Engineer: How does a small helical binder grip a site crowded with lysines and arginines, whose flexible side chains offer both charged tips and greasy stems? The target is a putative ATP-dependent zinc protease domain-containing protein from a bacterium.

Target: MDKLIHIGKVEYLSLPNESIRRVPAKIDTGADISAIWASKISVKDNELSFYLFDKTSKYFTGKRIKVSDYEVKTIKNSFGHSENRYKVQFKTIVAGKTIRASFTLANRSKNRYPILVGRRTLHGKFVVDVTRKPNKPIKKIKVEK

Starting minibinder: ELTEEEEELLEKAEQFGDNKKIMVEVVNEYISGELDEKEFKEQFKFQIKRAKDFIEFFEKALQ

Backbone model:
């Protein structure tokens, strides 16, 4: 049974297949599509590759991610200029719930949060309470194993 | 429930485990020919540096 999980304006995300653990994310109901900080993004032989974050981040693992089932999204800025960004899906753990979420790859090195979670990720799964502190249960689950 | 120090210690231990897993993956990619020697050395050296940082953290935590 799918039950809506209550989350706050900041939550910790994990990407287990990418060895990413407890990274803070801004929960942003004003954003349509989620974004994640990525660097050295390239395509070769129809394979997209990148690092999540970059060497300046304490969350950087140095693992080169390679995916073949990505999308290209056209994004307009406030001046009307267009740029292309890649969109990828990851197995994602948020507040103890495992989902398959889509993220555009962006340079978020100057943003407070390396991950932004938008409405498409929230839809049908979460209720956002801006007074709520981040959920803690991810560490408890791992300790009990 | 966990103190901040206990949370950090557990998180570092988990990340050290991931570091080992990534090192195995990088070696396998080199053996299979997916990485050339230059790419392998660059990626593996980063994981070695990261491993040294984890060990240093643990040594300080035991003081």
């Amino acid at each position: 049974m799918d039950k809506l999980i209550h989350i706050g304006k900041v939550e910790y995300l994990s990407l287990p297949n990418e060895s990413i653990r407890r990274v803070p994310a801004k929960i942003d109901t004003g954003a349509d599509i989620s974004a994640i900080w990525a660097s050295k993004i390239s395509v070769k032989d129809n394979e997209l590759s990148f690092y999540l974050f970059d060497k300046t981040s304490k969350y950087f693992t140095g693992k080169r991610i390679k995916v073949s089932d990505y999308e290209v999204k056209t994004i307009k800025n406030s001046f009307g200029h267009s740029e292309n960004r890649y969109k990828v899906q990851f197995k994602t753990i948020v507040a103890g719930k495992t989902i398959r979420a889509s993220f555009t790859l962006a340079n978020r090195s100057k943003n407070r949060y390396p991950i932004l979670v938008g409405r498409r990720t929230l839809h049908g799964k979460f209720v956002v309470d801006v007074t709520r502190k981040p959920n803690k249960p991810i560490k408890k689950i791992k300790v009990e194993k | 429930e966990l103190t901040e120090e206990e949370e950090e210690l557990l998180e570092k231990a988990e990340q050290f485990g991931d570091n080992k897993k990534i090192m195995v993956e990088v070696v396998n990619e080199y053996i299979s020919g997916e990485l050339d020697e230059k790419e392998f050395k660059e990626q593996f050296k980063f994981q070695i540096k990261r491993a040294k940082d984890f060990i240093e953290f643990f040594e300080k935590a035991l003081q």

Analyst: It has to match the charges while burying enough surface to offset the loss of water. All structures and binding changes here are computed, not measured in a lab.

Engineer: Is predicted binding worse or better with the binder mutations E7→Y + L10→V + D18→W + I22→Y?

Analyst: Much worse, with no reliable placement on the target. In the parent, these first-helix positions meet target K139, S19, R21 and K63. Losing the salt bridge from D18 to target R21 may matter, but this step cannot isolate it.

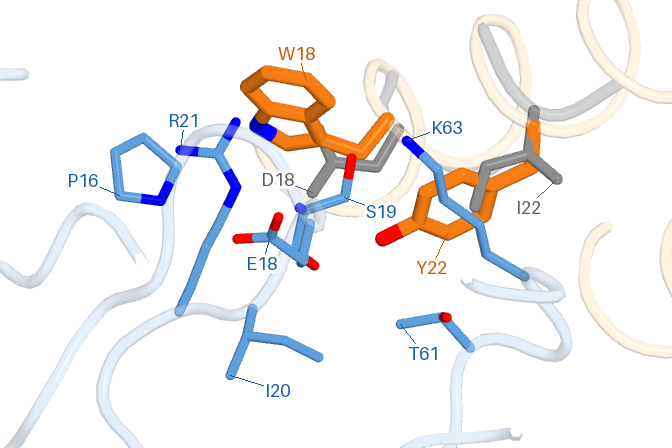
I22→Y and D18→W overlaid on the parent's pose near target S19, R21 and K63, with old side chains gray, new ones orange and target residues blue. Only one of the repeated predictions is pictured each time, with dashes for its possible hydrogen bonds; a bond that most other predictions lack is treated as absent in the text.

Engineer: What verdict would you give E1→D + E7→Y + L10→S + D18→R?

Analyst: Unfavourable; predicted binding goes down. Binder Y7 and S10 find target P137 and I141, but position 18 now brings a positive charge beside target R21. Repulsion plausibly contributes.

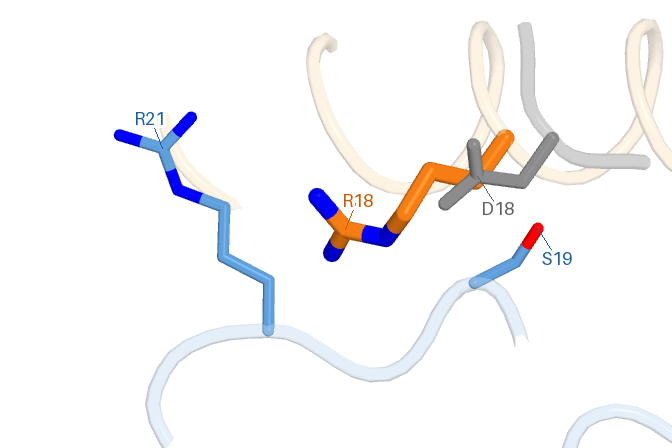
D18→R beside target S19 and R21.

Engineer: Judge E7→D + E11→K + E42→M + F46→Y: does predicted binding drop?

Analyst: Yes, steeply, and the model cannot settle on a pose. Binder E11 pairs with target K139 in the parent, so reversing its charge is one suspect among these mutations.

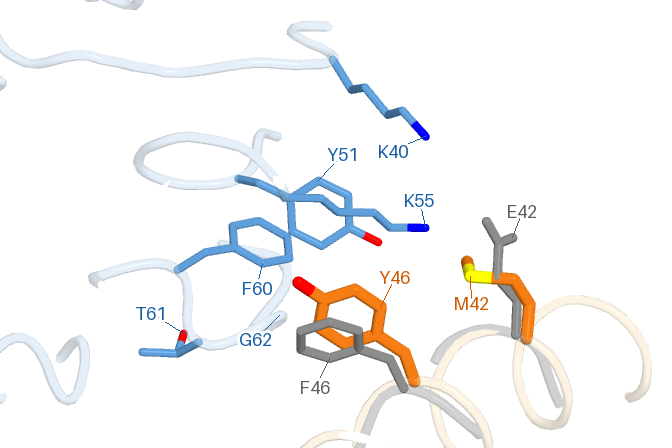
F46→Y and E42→M overlaid on the parent's pose near target K55, F60 and T61.

Engineer: Does E8→Q + L10→F + K21→D + R50→Q help or hurt?

Analyst: It hurts the prediction badly, leaving no dependable pose. Binder R50 rests against target T61 in the parent, while the others make little or no contact. That does little to explain the loss.

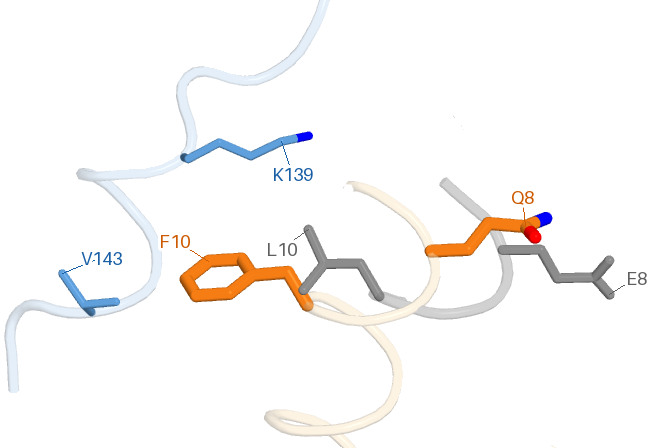
L10→F and E8→Q near target K139 and V143.

Engineer: Quick sanity check on D18→N: gain, loss, or wash?

Analyst: A large predicted loss, with placement uncertain. Asparagine keeps aspartate's size but drops its charge, which suggests the salt bridge to target R21 anchors the first helix.

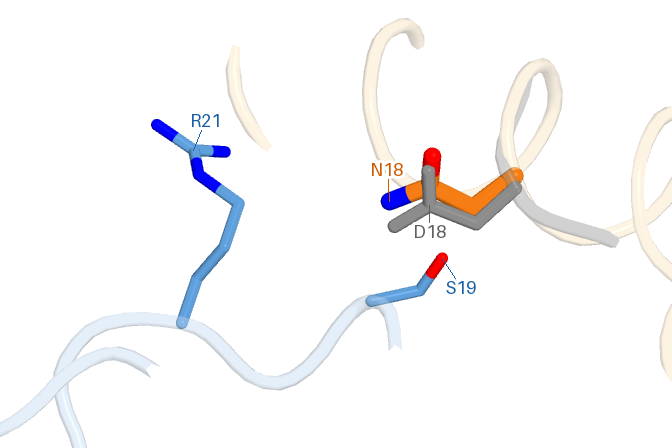
D18→N beside target S19 and R21.

Engineer: Is predicted binding worse or better with E14→D?

Analyst: Neither; the prediction is essentially unchanged. The shorter acid still lies against target R21 and adds a salt bridge to target R22, without evident benefit. We keep the starting design as parent.

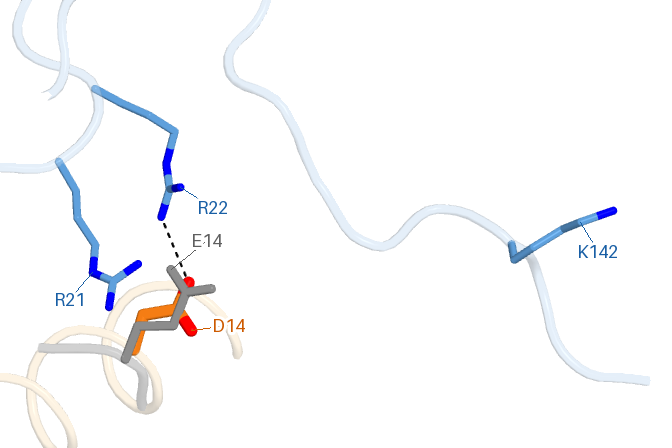
E14→D near target R21 and R22.

Engineer: And your verdict on E14→L?

Analyst: Favourable; predicted binding goes up, and this becomes the parent. Leucine keeps the contact with target R21 and may suit its hydrocarbon stem better than either acid. Elsewhere, binder E29 replaces E25 in pairing with target K63, and binder Q43 hydrogen-bonds to the backbone of target R64.

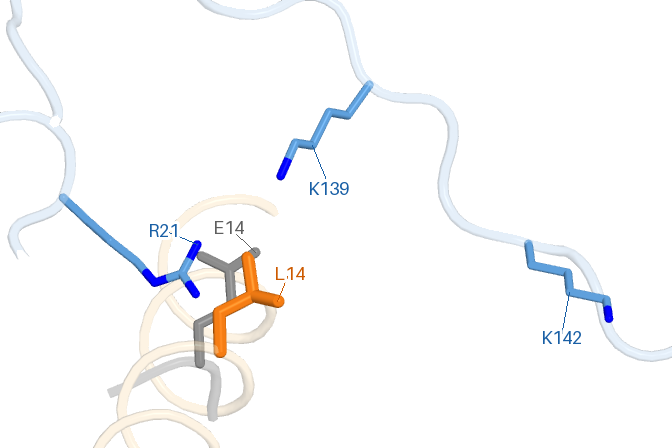
E14→L near target R21, K139 and K142.

Engineer: Judge E7→D alone: does predicted binding drop?

Analyst: No, it climbs, and we carry it forward. Binder E7 only grazes target K136 in the parent, whereas the shorter aspartate forms a salt bridge with target R22, as binder E11 now does too. Better charge placement is the likely reason.

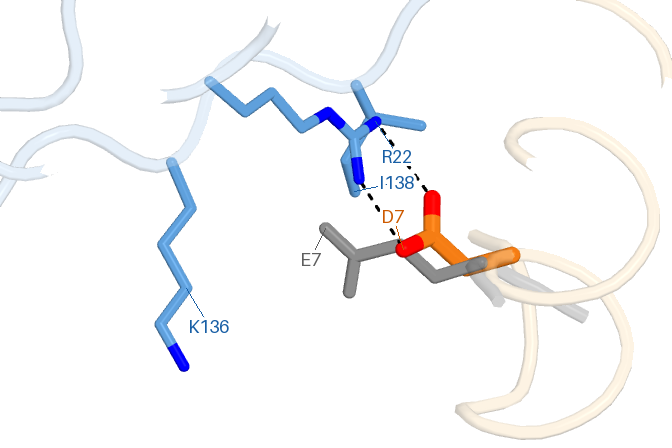
E7→D near target R22 and K136.

Engineer: Does E4→D + E11→L + K20→L + Q43→L help or hurt?

Analyst: It helps in the prediction, giving a new parent. Binder D4 gains a salt bridge to target K136. Binder L11 gives up the bridge to target R22 but still lies against that arginine and R21. On the binder, L20 stays off the interface and L43 loses the hydrogen bond to target R64. The pose also shifts, so no single mutation earns the credit.

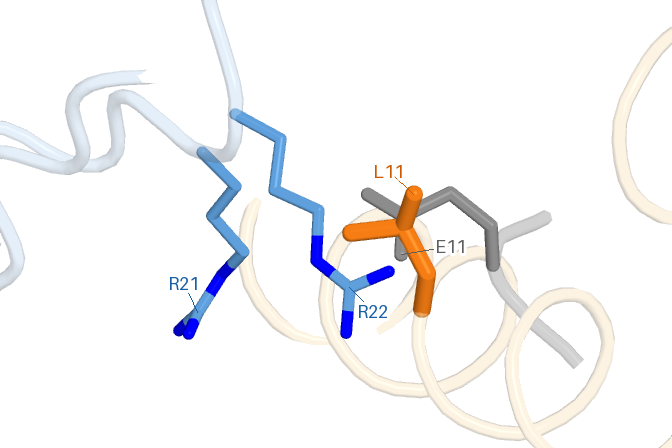
E11→L beside target R21 and R22.

Engineer: D18→T: gain, loss, or wash?

Analyst: A heavy predicted loss. Threonine still meets target S19, but the salt bridge to target R21 disappears, along with binder L14's contact there. The aspartate may hold that arginine where leucine can cover it.

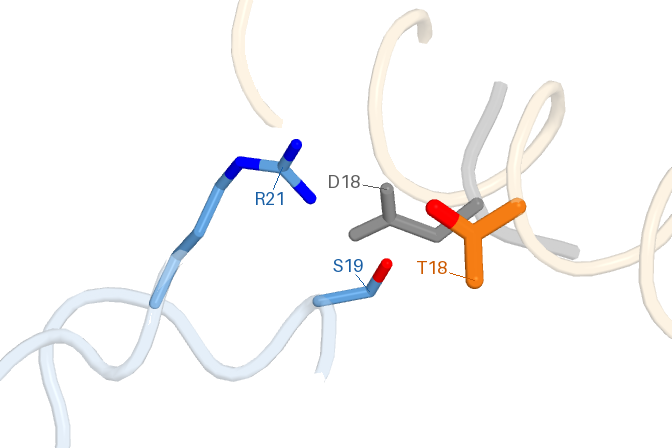
D18→T beside target S19 and R21.

Engineer: Is predicted binding worse or better with L10→F?

Analyst: Neither; about the same in the model, so the parent stays. The ring reaches target I138 and I141, where leucine has no lasting contact. Binder L2 loses target K139 and binder E42 loses target K55, perhaps cancelling the benefit.

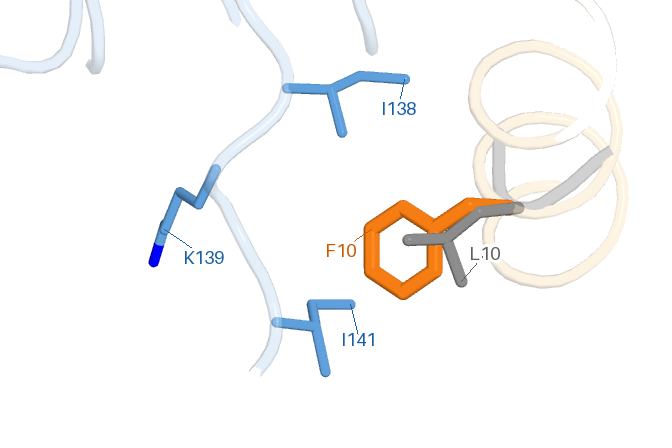
L10→F near target I138, K139 and I141.

Engineer: What is the verdict on D4→L + E29→M + L43→K + F46→Y?

Analyst: Strongly unfavourable; predicted binding falls. Binder K43 gains a hydrogen bond to target Y51, but position 4 loses its bridge to target K136 and position 46 slips off target T61. Removing acids and adding lysine probably suits this basic surface poorly.

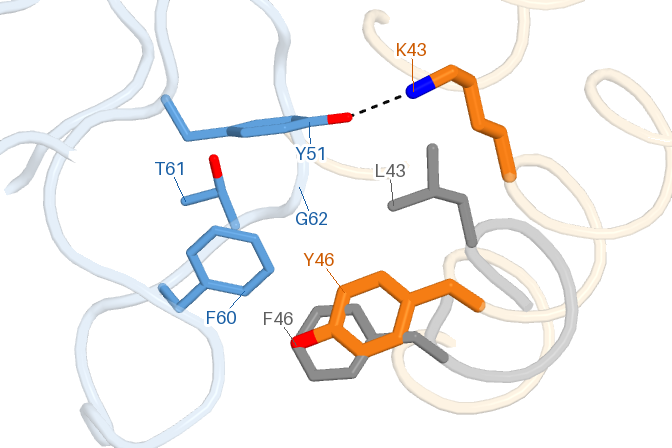
F46→Y and L43→K near target Y51, F60 and G62.

Engineer: Judge Q47→D: does predicted binding drop?

Analyst: Yes, sharply, and no convincing pose remains. This second-helix glutamine hydrogen-bonds to the backbone of target T61. Aspartate is shorter and has no side-chain hydrogen to donate, so it probably cannot replace that bond.

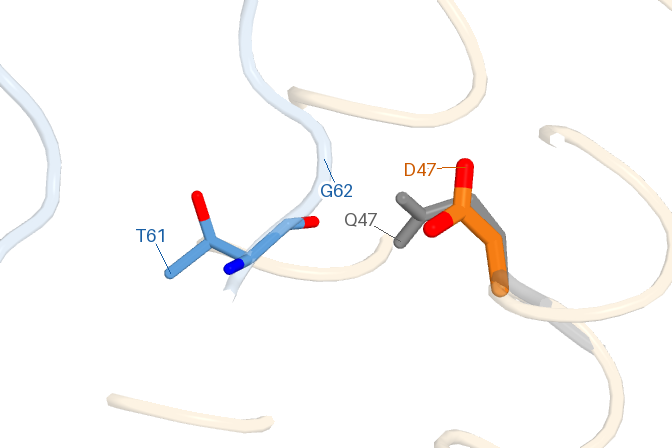
Q47→D overlaid on the parent's pose near target T61 and G62.

Engineer: Does D18→Y + E34→Q + E42→W + F46→L help or hurt?

Analyst: It hurts predicted binding severely, and the placement is unreliable. The mutations remove the acids paired with target R21, K66 and K55, plus the ring against target F60. Earlier steps suggest losing binder D18 could suffice.

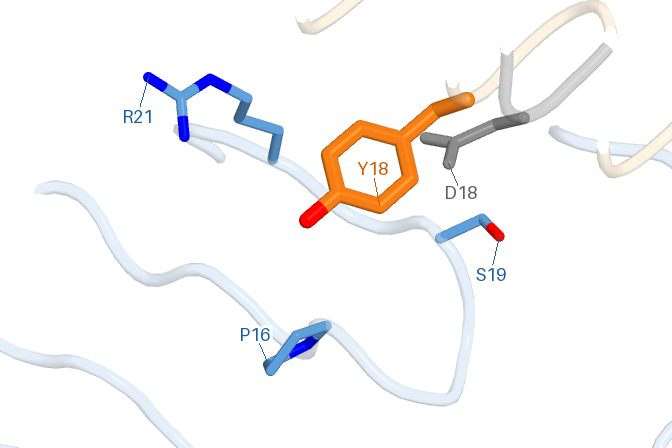
D18→Y near target P16, S19 and R21.

Engineer: Quick check on E1→M: gain, loss, or wash?

Analyst: A predicted wash. The terminal glutamate only brushes target K140 and K142, and methionine makes no lasting contact, so little seems at stake.

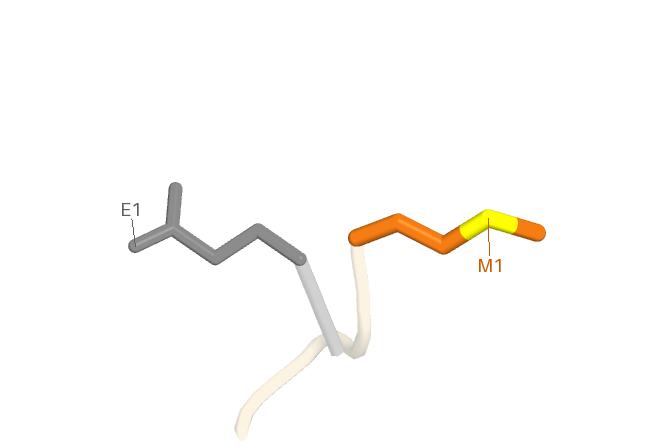
E1→M with the old binder overlaid on the new pose and no target residue close enough to draw.

Engineer: Is predicted binding worse or better with F46→Y alone?

Analyst: Neither; the prediction hardly moves. Tyrosine keeps the ring against target F60 and T61 and adds a hydrogen bond to that phenylalanine's backbone. The bond may merely repay the hydroxyl's loss of water.

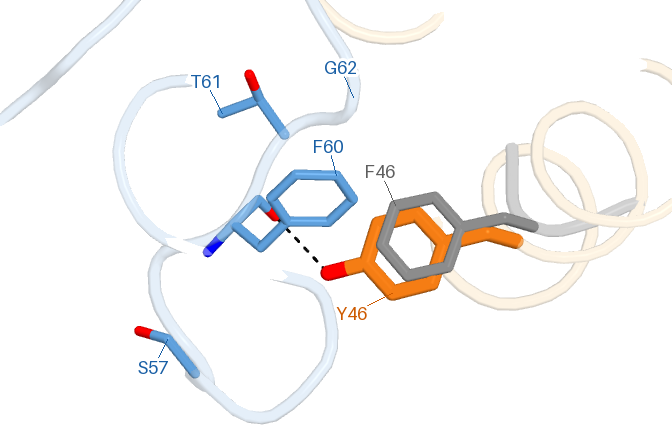
F46→Y beside target F60 and T61.

Engineer: Your verdict on L14→E + E25→Q + Q47→N + K52→R?

Analyst: Neutral; predicted binding is flat, though the pose shifts. Binder E14 forms a salt bridge with target R21, and binder Q25 trades its bridge to target K63 for hydrogen bonds to that lysine and the neighbouring R64 backbone. Binder N47 preserves the bond to target T61, consistent with an amide being what matters there. Binder R52 stays clear. Gains and losses may offset, and the parent stands.

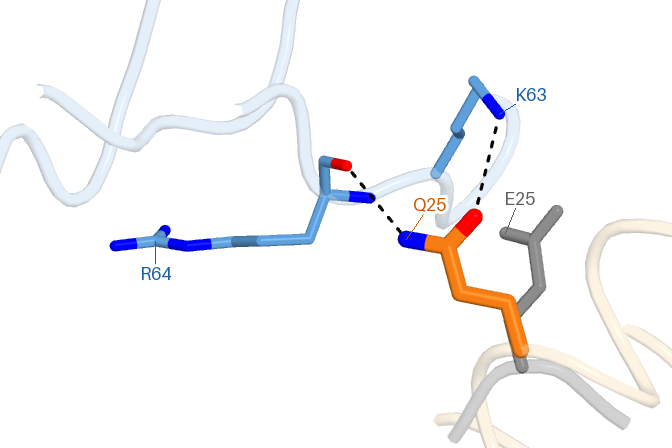
E25→Q beside target K63 and R64.

Engineer: Judge E1→D + L10→I + L11→I + L43→E: does predicted binding drop?

Analyst: Yes, by a lot, with no trustworthy pose. Of these binder residues, only L11 makes firm contact in the parent, against target R21 and R22. Isoleucine branches near the backbone and might disturb that fit or the helix, but the cause is unresolved.

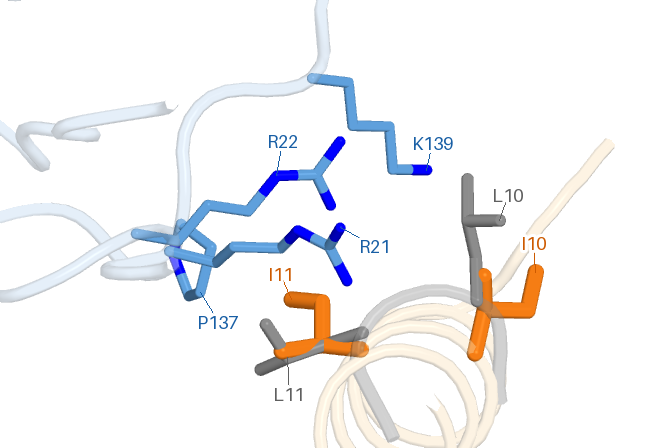
L11→I and L10→I near target R21, R22 and K139.

Engineer: Does R50→K help or hurt?

Analyst: Neither, in the prediction. Arginine leans on target T61, while lysine hydrogen-bonds to the backbone of target F60, apparently an even trade.

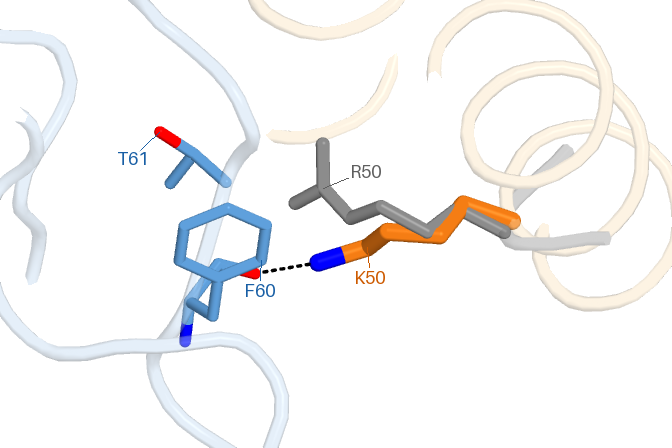
R50→K beside target F60 and T61.

Engineer: Which design comes out best?

Analyst: The parent carrying E4→D + E7→D + E11→L + E14→L + K20→L + Q43→L. It has a confidently modelled interface and is predicted to bind far better than the start.

Final sequence: ELTDEEDELLLKALQFGDNLKIMVEVVNEYISGELDEKEFKELFKFQIKRAKDFIEFFEKALQ

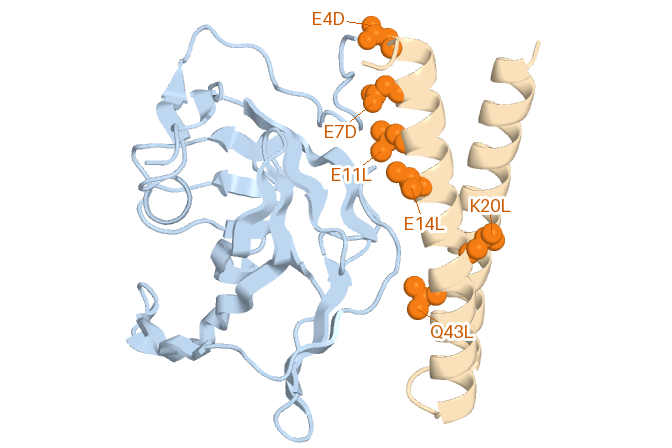
The final complex, with target pale blue, binder pale orange and side chains differing from the start as orange spheres.

Engineer: So what does this target want from a binder?

Analyst: The predictions favour acids at the charged tips and leucines along the stems. On the first helix, binder D18 pairs with target R21, and every variant replacing it fares worse. Binder D7 pairs with target R22, while binder L14 and L11 lie against these arginines, although L11 is never tested alone. Binder D4, E25, E34 and E42 add bridges to target K136, K63, K66 and K55, respectively, with their individual worth less certain.

The second helix holds the target's F60 and T61 loop. There the predictions favour an aromatic ring at binder position 46 and an amide at 47, and accept arginine or lysine at 50. They argue against removing the charge at 18, putting aspartate at 47 even on so basic a target, or counting on an extra contact to improve predicted binding.